Researcher: The target is an endonuclease from Candidatus Berkelbacteria. Its site spans a helix, neighbouring strands and nearby loops, and the binder is an antibody Fv, numbered sequentially along each chain.

Target sequence: MAYIIYVLKSERNGNLYIGFTSDLQRRVNEHNLGQNKSTKAFRPYKIVYTKIAYSRKEARIIEKKLKSGYLRDQLKKLK

Starting Fv: VH: QVQLKESGPGLVQPSQTLSLTCTVSGFSLTNTIDNWVRQATGRGLEWMGGVFLVGDALYNSALKSRLTITRDTSKSQVFLKMHSLQSEDTATYYCARFIFITAGQESRMDAWGQGTTVTVSS VL: DIQMTQSPASLSASLGETVTIECRASEDIRKYLAWYQQKPGKSPQLLIYNANNLETGVPSRFSGSGSGTQYSLKINSLQSEDVASYFCQHYGRFPWTFGGGTKLELK

The two are predicted to dock like this:
């Protein structure tokens, strides 16, 4: 099963949210409909980066790497 | 107006590598996937894969082992490379753009190129 | 992968008739479903997205319905320019897949 690691950027303040899902369309809609506590206050969000993993374990490893200081700083520069 | 145009060879030999280019013009949205879809004569549409502006390409499982989709953002181009061509790969190849529109329910594949026909000779 | 089963494969109808094309998904696709029209020699064009939303510029005689795993495209008052192949497509979880198509012809 493919998992999509995704990075959202707030159009209001530029904050990032990093997660992963097997259903990207549904998950992004949930964020922008205010159904996620972490992202609700600074909606709407846009997708600025994706990565593919073929197991949940691999997806979690990649998610943790993207949340690191260096990679997180590079992701903040994406428009 | 967003426009997509495919270009590449019309005739290729078996076992060779296909290289196609999709040139996109108009304003680019950050919430898009640029896709490749093919259609063999008398058959249905097959999603081959797609690529975000920044990020990995997504692939059809059956094609993943021989397919690479890349992008050159400076030229507004998306590329398809597929090696080990066989006669079954004879098709019209389309590029198409999927947009993720914020605030929910309007995400869709709203723009298609005119297609380019590729024949794999025997 | 999510399989899309489309029926009928071909269809003949007269001008002014109402036709219905069916599309079934192998699992719930949550209305993430599109319908495309492909006229002979042309590329596909979007008709309907999110199961029942009409794309701008598409005549109102086209409509979509359904939820879960079962979806339909309806063409009221068939016109000669509606001669085409029609495809459903899900755009839920990857990979994306199309239905096998329906070729619509005039009697």

Modeller: Every structure here is computed, and every binding outcome is inferred from those structures without measurement. Initially, heavy-chain CDR-H2 lies along the target's Ile47 to Ile52 strand, CDR-H3 reaches target Gln25 on the helix, and the light chain faces target Asp23, Gln25 and Arg26.

Researcher: Might the heavy-chain G104N+S107G variant be expected to bind more poorly?

Modeller: Yes, poorer binding is expected. In CDR-H3, Gly104 has no stable contact, while Ser107 hydrogen-bonds to target Gln25. Losing that hydroxyl may matter, but the variant cannot be placed reliably, and neither change is isolated.

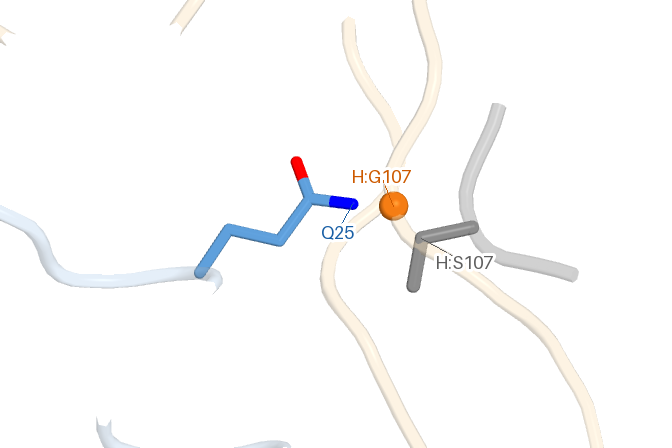
Heavy-chain S107G beside target Gln25, with the old side chain gray, the new orange and target residues blue. Here and below, any dashes link polar atoms that lie close in one sampled model; some don't hold up in repeat predictions, and the text doesn't count them.

Researcher: True or false: heavy-chain T30W+N31W+V54I binds less tightly than the incumbent.

Modeller: True, by prediction. Heavy-chain Thr30 grazes target Lys46 and Lys79, heavy-chain Asn31 hydrogen-bonds to the target's Ile47 backbone, and heavy-chain Val54 rests on target Tyr49. Adjacent tryptophans might crowd this edge, though no dependable pose shows it.

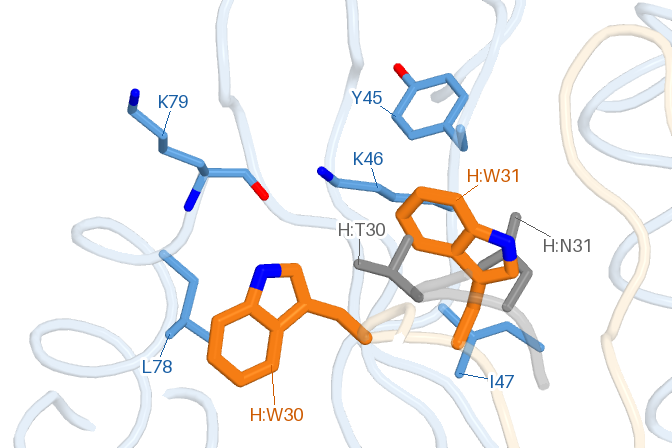
Heavy-chain T30W+N31W near target Lys46, Ile47 and Lys79.

Researcher: Before I order light-chain R93D, does it hurt binding?

Modeller: Yes, predicted binding suffers. Arg93 in CDR-L3 lies against target Asp23. The variant's placement is uncertain, but aspartate would remove a long, positive neighbour and bring like charges together.

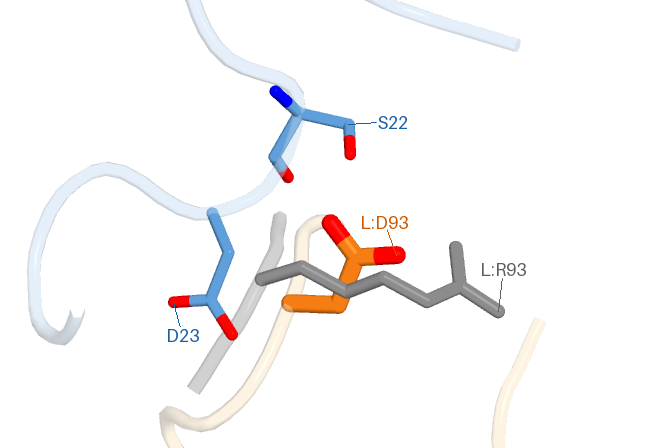
Light-chain R93D, overlaid on the earlier pose, near target Ser22 and Asp23.

Researcher: Does heavy-chain V54T reduce binding?

Modeller: No, modelled binding holds. Threonine keeps the contact with target Tyr49 and adds a hydrogen bond to the target's Thr50 backbone. Heavy-chain Asn31 loses its contacts, however, possibly offsetting that gain. The starting design remains the incumbent.

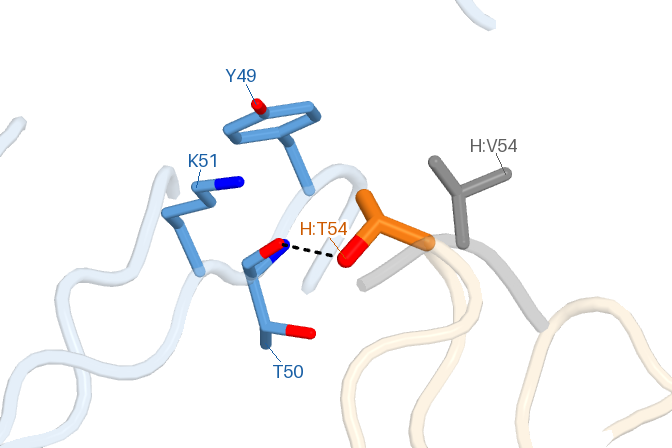
Heavy-chain V54T near target Tyr49 and Thr50, with the old binder overlaid on the new pose.

Researcher: Should I prioritize light-chain G92K?

Modeller: No, deprioritize it; predicted binding falls. Gly92 in CDR-L3 just brushes target Asp23. Lysine offers a complementary charge, yet yields no convincing pose. Perhaps the loop needs glycine's small size or flexibility.

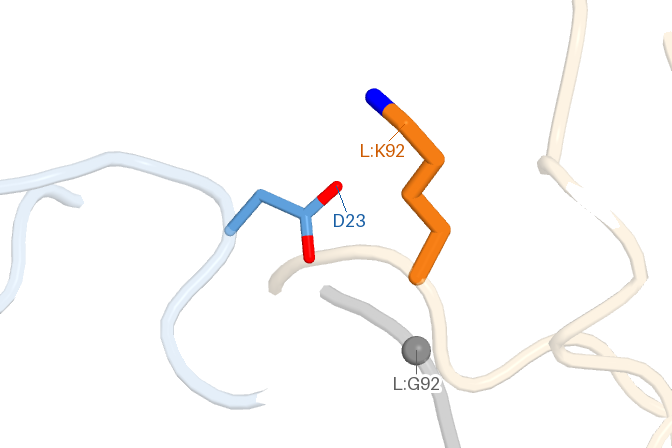
Light-chain G92K beside target Asp23.

Researcher: What's the binding verdict on light-chain R93G?

Modeller: Unfavorable: weaker predicted binding, with no settled pose. Glycine removes the side chain that meets target Asp23 without adding negative charge, suggesting that arginine itself contributes.

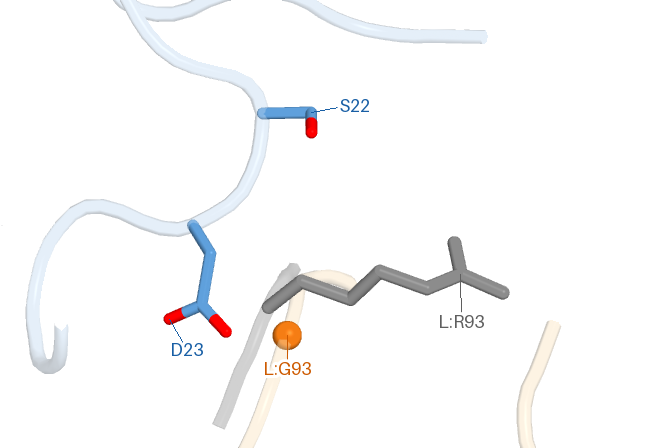
Light-chain R93G, overlaid on the earlier pose, near target Ser22 and Asp23.

Researcher: Might light-chain R30Y be expected to bind more poorly?

Modeller: No; it should bind better, and it becomes the incumbent. Arg30 in CDR-L1 presses against target Arg26, pairing positive charges. Tyrosine keeps the packing and presumably relieves the repulsion, outweighing some lost heavy-chain contacts.

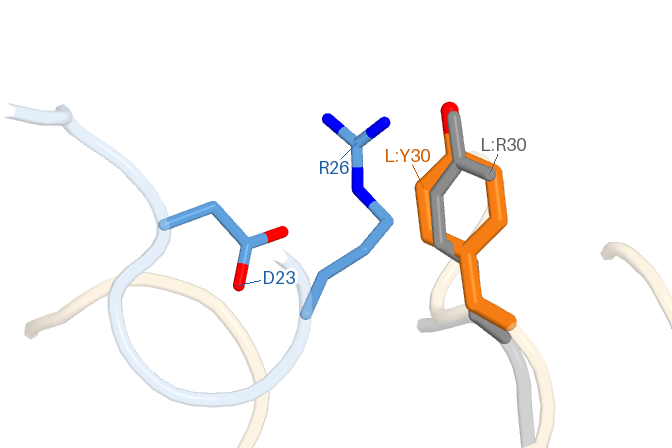
Light-chain R30Y near target Asp23 and Arg26.

Researcher: True or false: heavy-chain V54S+A103R binds less tightly than the incumbent.

Modeller: False; it is predicted to bind more tightly, and both changes carry forward. Serine retains valine's contact with target Tyr49 and hydrogen-bonds to the target's Thr50 backbone. Where alanine skims target Pro44, arginine packs against it and forms a salt bridge with target Glu11. Either change could be responsible.

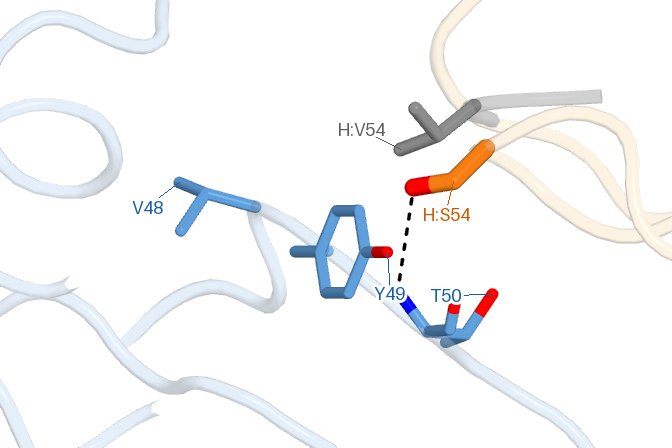
Heavy-chain V54S near target Val48, Tyr49 and Thr50.

Researcher: Before heavy-chain F98L+S107R goes on the order sheet, does it hurt binding?

Modeller: Yes, computed binding suffers. Both positions face target Gln25. Leucine loses phenylalanine's packing there, while arginine touches the glutamine without serine's hydrogen bond. Either loss could loosen the hold on the helix.

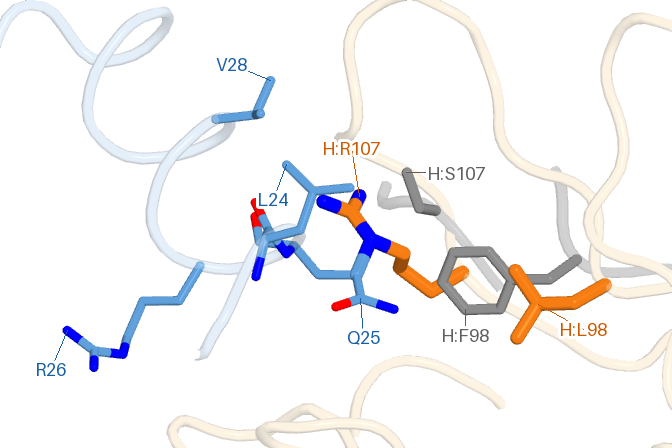
Heavy-chain F98L+S107R near target Leu24, Gln25 and Arg26.

Researcher: Does heavy-chain F100W+T102Y + light-chain Y32A reduce binding?

Modeller: No, it greatly increases predicted binding, making this the incumbent. Tryptophan keeps phenylalanine's contacts with target Leu24, Gln25 and Ile47, and adds Val28. Where threonine meets only target Lys46, heavy-chain Tyr102 also covers target Val28, Tyr45 and Ile47, hydrogen-bonding to the Ile47 backbone. Light-chain Ala32 gives up contacts with target Gln25, Arg26 and Asn29. Larger aromatics plausibly fill the space between helix and strand better, although no change is tested alone.

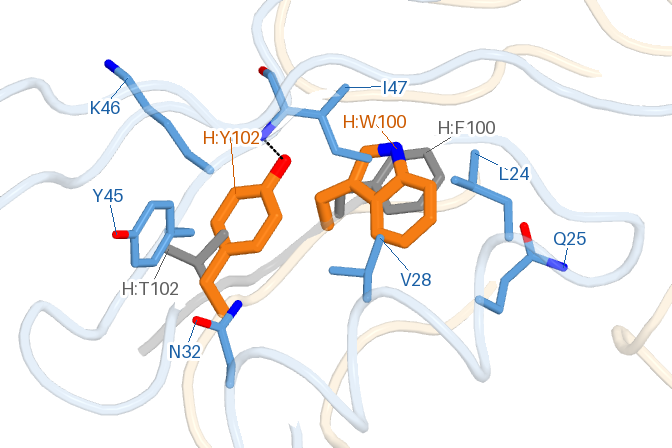
Heavy-chain F100W+T102Y near target Leu24, Val28, Tyr45 and Ile47.

Researcher: Should I prioritize heavy-chain D56E+G104H + light-chain W96V?

Modeller: No; predicted binding falls sharply. Glutamate preserves aspartate's contacts with target Lys51 and Ile52, even adding a salt bridge to the lysine. The other positions lose only glancing contacts. Heavy-chain Phe52 and Leu53 lose some packing, but the changed residues' own contacts do not explain the drop.

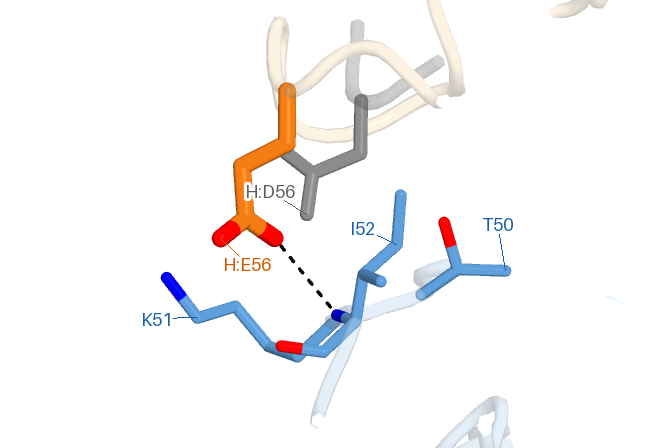
Heavy-chain D56E near target Lys51 and Ile52.

Researcher: What's the verdict on heavy-chain L53F?

Modeller: Unfavorable: weaker binding is expected. Leucine fits against target Ile47, Val48 and Thr50. Phenylalanine loses the threonine contact, and heavy-chain Trp100 loses target Val28, so the rigid ring may disturb the surrounding fit.

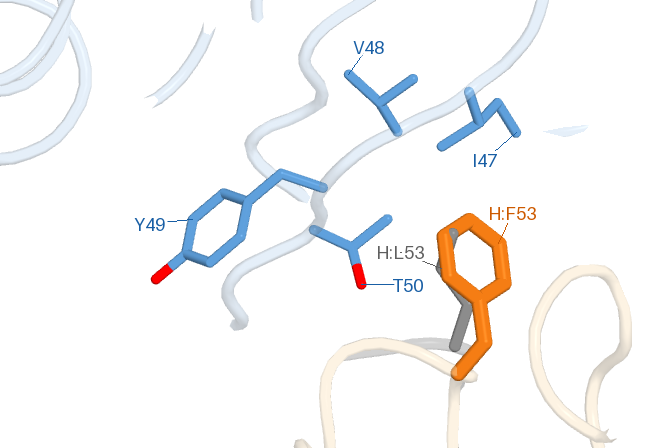
Heavy-chain L53F near target Ile47, Val48 and Thr50.

Researcher: Might heavy-chain L58F+F98V bind more poorly?

Modeller: Yes, much poorer binding is expected. The leucine nestles against target Ala2, Ile52 and Tyr54, and the phenylalanine against target Gln25. Crowding at one spot or a gap at the other is conceivable, but there is no trustworthy pose to inspect.

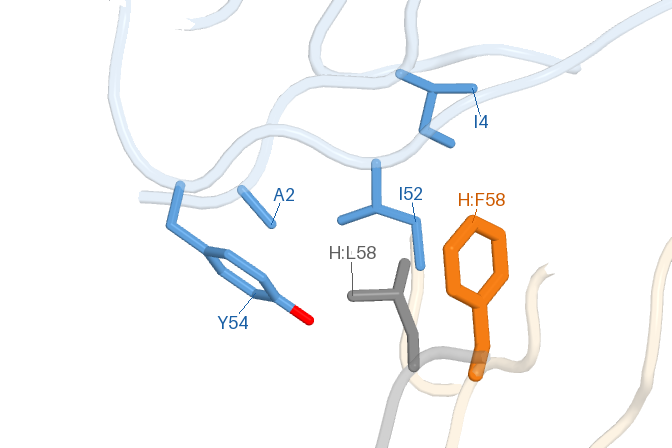
Heavy-chain L58F near target Ala2, Ile52 and Tyr54.

Researcher: True or false: heavy-chain Y102R + light-chain Y91E+W96Y binds less tightly than the incumbent.

Modeller: True, far less tightly in the prediction. Arginine merely grazes target Glu11 and Tyr45, forfeiting tyrosine's broad packing and hydrogen bond. At target Gln25, light-chain position 91 loses its backbone hydrogen bond and position 96 its faint contact. Both patches may contribute.

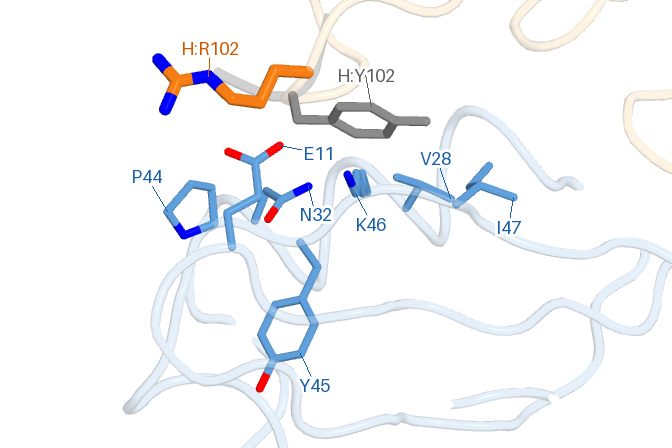
Heavy-chain Y102R near target Glu11, Val28, Tyr45 and Ile47.

Researcher: Before I order heavy-chain D56N+Y102T, does it hurt binding?

Modeller: Yes, modelled binding suffers badly. Asparagine still touches target Ile52 but loses the bond to its backbone and the contact with target Lys51. Threonine finds hydrogen bonds to target Asn32 and Tyr45 but abandons Val28 and Ile47. The new bonds apparently cannot offset those combined losses.

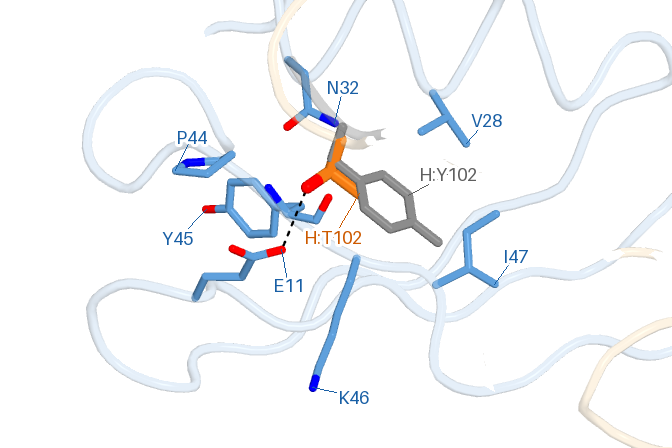
Heavy-chain Y102T near target Val28, Asn32, Tyr45 and Ile47.

Researcher: Does heavy-chain D56Q + light-chain Y30Q reduce binding?

Modeller: Yes, a large reduction is predicted. The changes remove the aspartate bonded to the target's Ile52 backbone and the ring against target Arg26. Flexible, neutral glutamine may substitute poorly at either position, though the variant's geometry is unresolved.

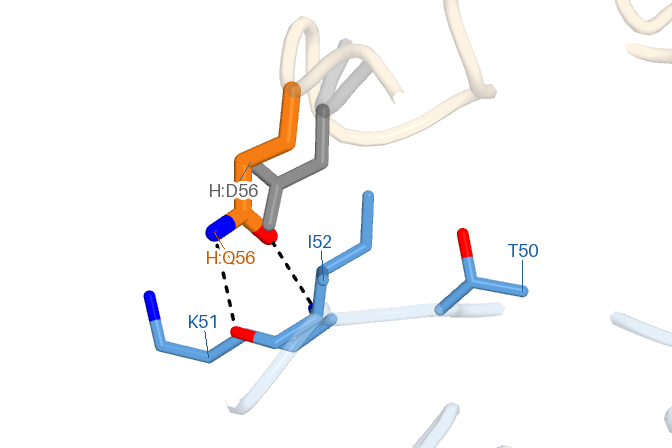
Heavy-chain D56Q near target Lys51 and Ile52.

Researcher: Should I prioritize heavy-chain F52V + light-chain Y91W+F94W?

Modeller: No; expected binding falls steeply. Heavy-chain Phe52 spans target Ile4, Leu24, Thr50 and Ile52, a largely hydrophobic patch that valine may underfill. Light-chain Tyr91 bonds to target Gln25 through its backbone, and light-chain Phe94 makes only marginal contact. Tryptophans might crowd there, but without a reliable pose the cause stays open.

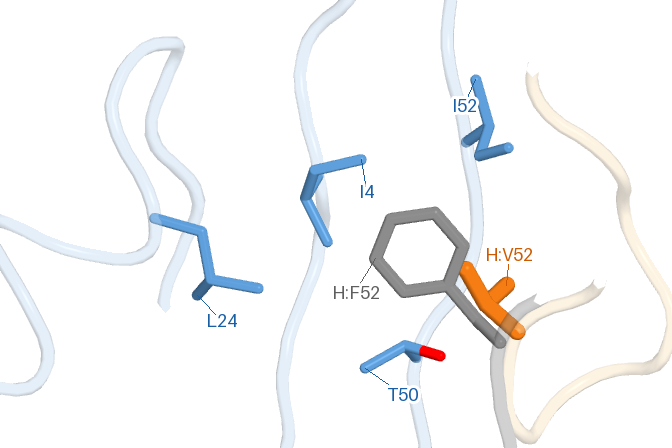
Heavy-chain F52V near target Ile4, Leu24, Thr50 and Ile52.

Researcher: What's the binding verdict on light-chain R93H?

Modeller: Unfavorable: much weaker predicted binding. Arginine packs against target Asp23, whereas shorter, mostly neutral histidine only brushes it and target Ser22. Heavy-chain contacts with target Leu24 and Val28 also disappear. Together with the aspartate and glycine variants, this suggests that arginine's reach, charge or both matter.

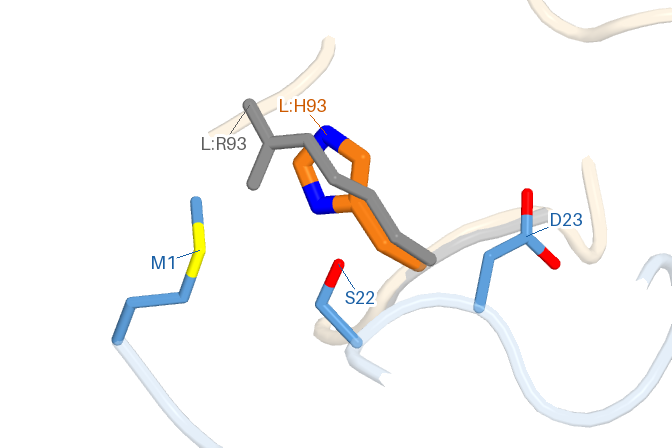
Light-chain R93H near target Met1, Ser22 and Asp23.

Researcher: Which design comes out best overall?

Modeller: The one carrying heavy-chain V54S+F100W+T102Y+A103R + light-chain R30Y+Y32A. It is predicted to bind far better than the start, with a confidently modelled interface.

Its sequence: VH: QVQLKESGPGLVQPSQTLSLTCTVSGFSLTNTIDNWVRQATGRGLEWMGGVFLSGDALYNSALKSRLTITRDTSKSQVFLKMHSLQSEDTATYYCARFIWIYRGQESRMDAWGQGTTVTVSS VL: DIQMTQSPASLSASLGETVTIECRASEDIYKALAWYQQKPGKSPQLLIYNANNLETGVPSRFSGSGSGTQYSLKINSLQSEDVASYFCQHYGRFPWTFGGGTKLELK

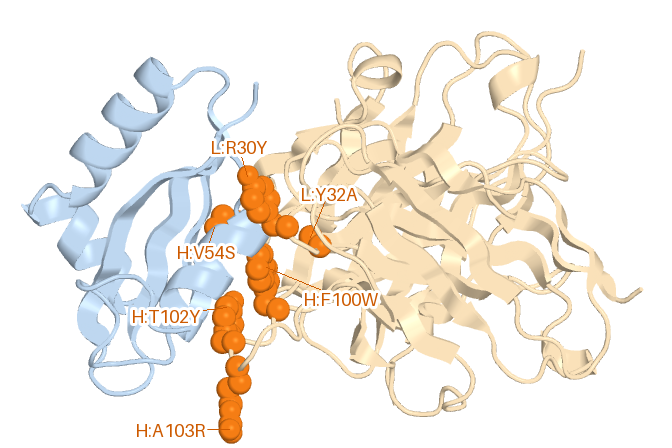
The final complex, with the target pale blue, the binder pale orange and side chains that differ from the start as orange spheres.

Researcher: What does this target want from a binder?

Modeller: The predictions favor large aromatics between the target's helix and strand, with heavy-chain Trp100 and Tyr102 both covering target Val28 and Ile47. Along the strand, they favor hydrophobic heavy-chain Phe52, Leu53 and Leu58, interspersed with short, polar Ser54 and Asp56, which hydrogen-bond to the target's backbone. Target Gln25 is held by heavy-chain Phe98 and the backbone of light-chain Tyr91 and Gly92. Many of these preferences rest on combined changes.

Single changes give clearer guidance. The predictions favor light-chain Arg93 beside target Asp23 and neutral, aromatic light-chain Tyr30 beside target Arg26. They disfavor a positive charge facing that target arginine, lysine at light-chain position 92 and phenylalanine at heavy-chain position 53. An extra hydrogen bond or salt bridge is no assurance of better predicted binding when packing is lost elsewhere.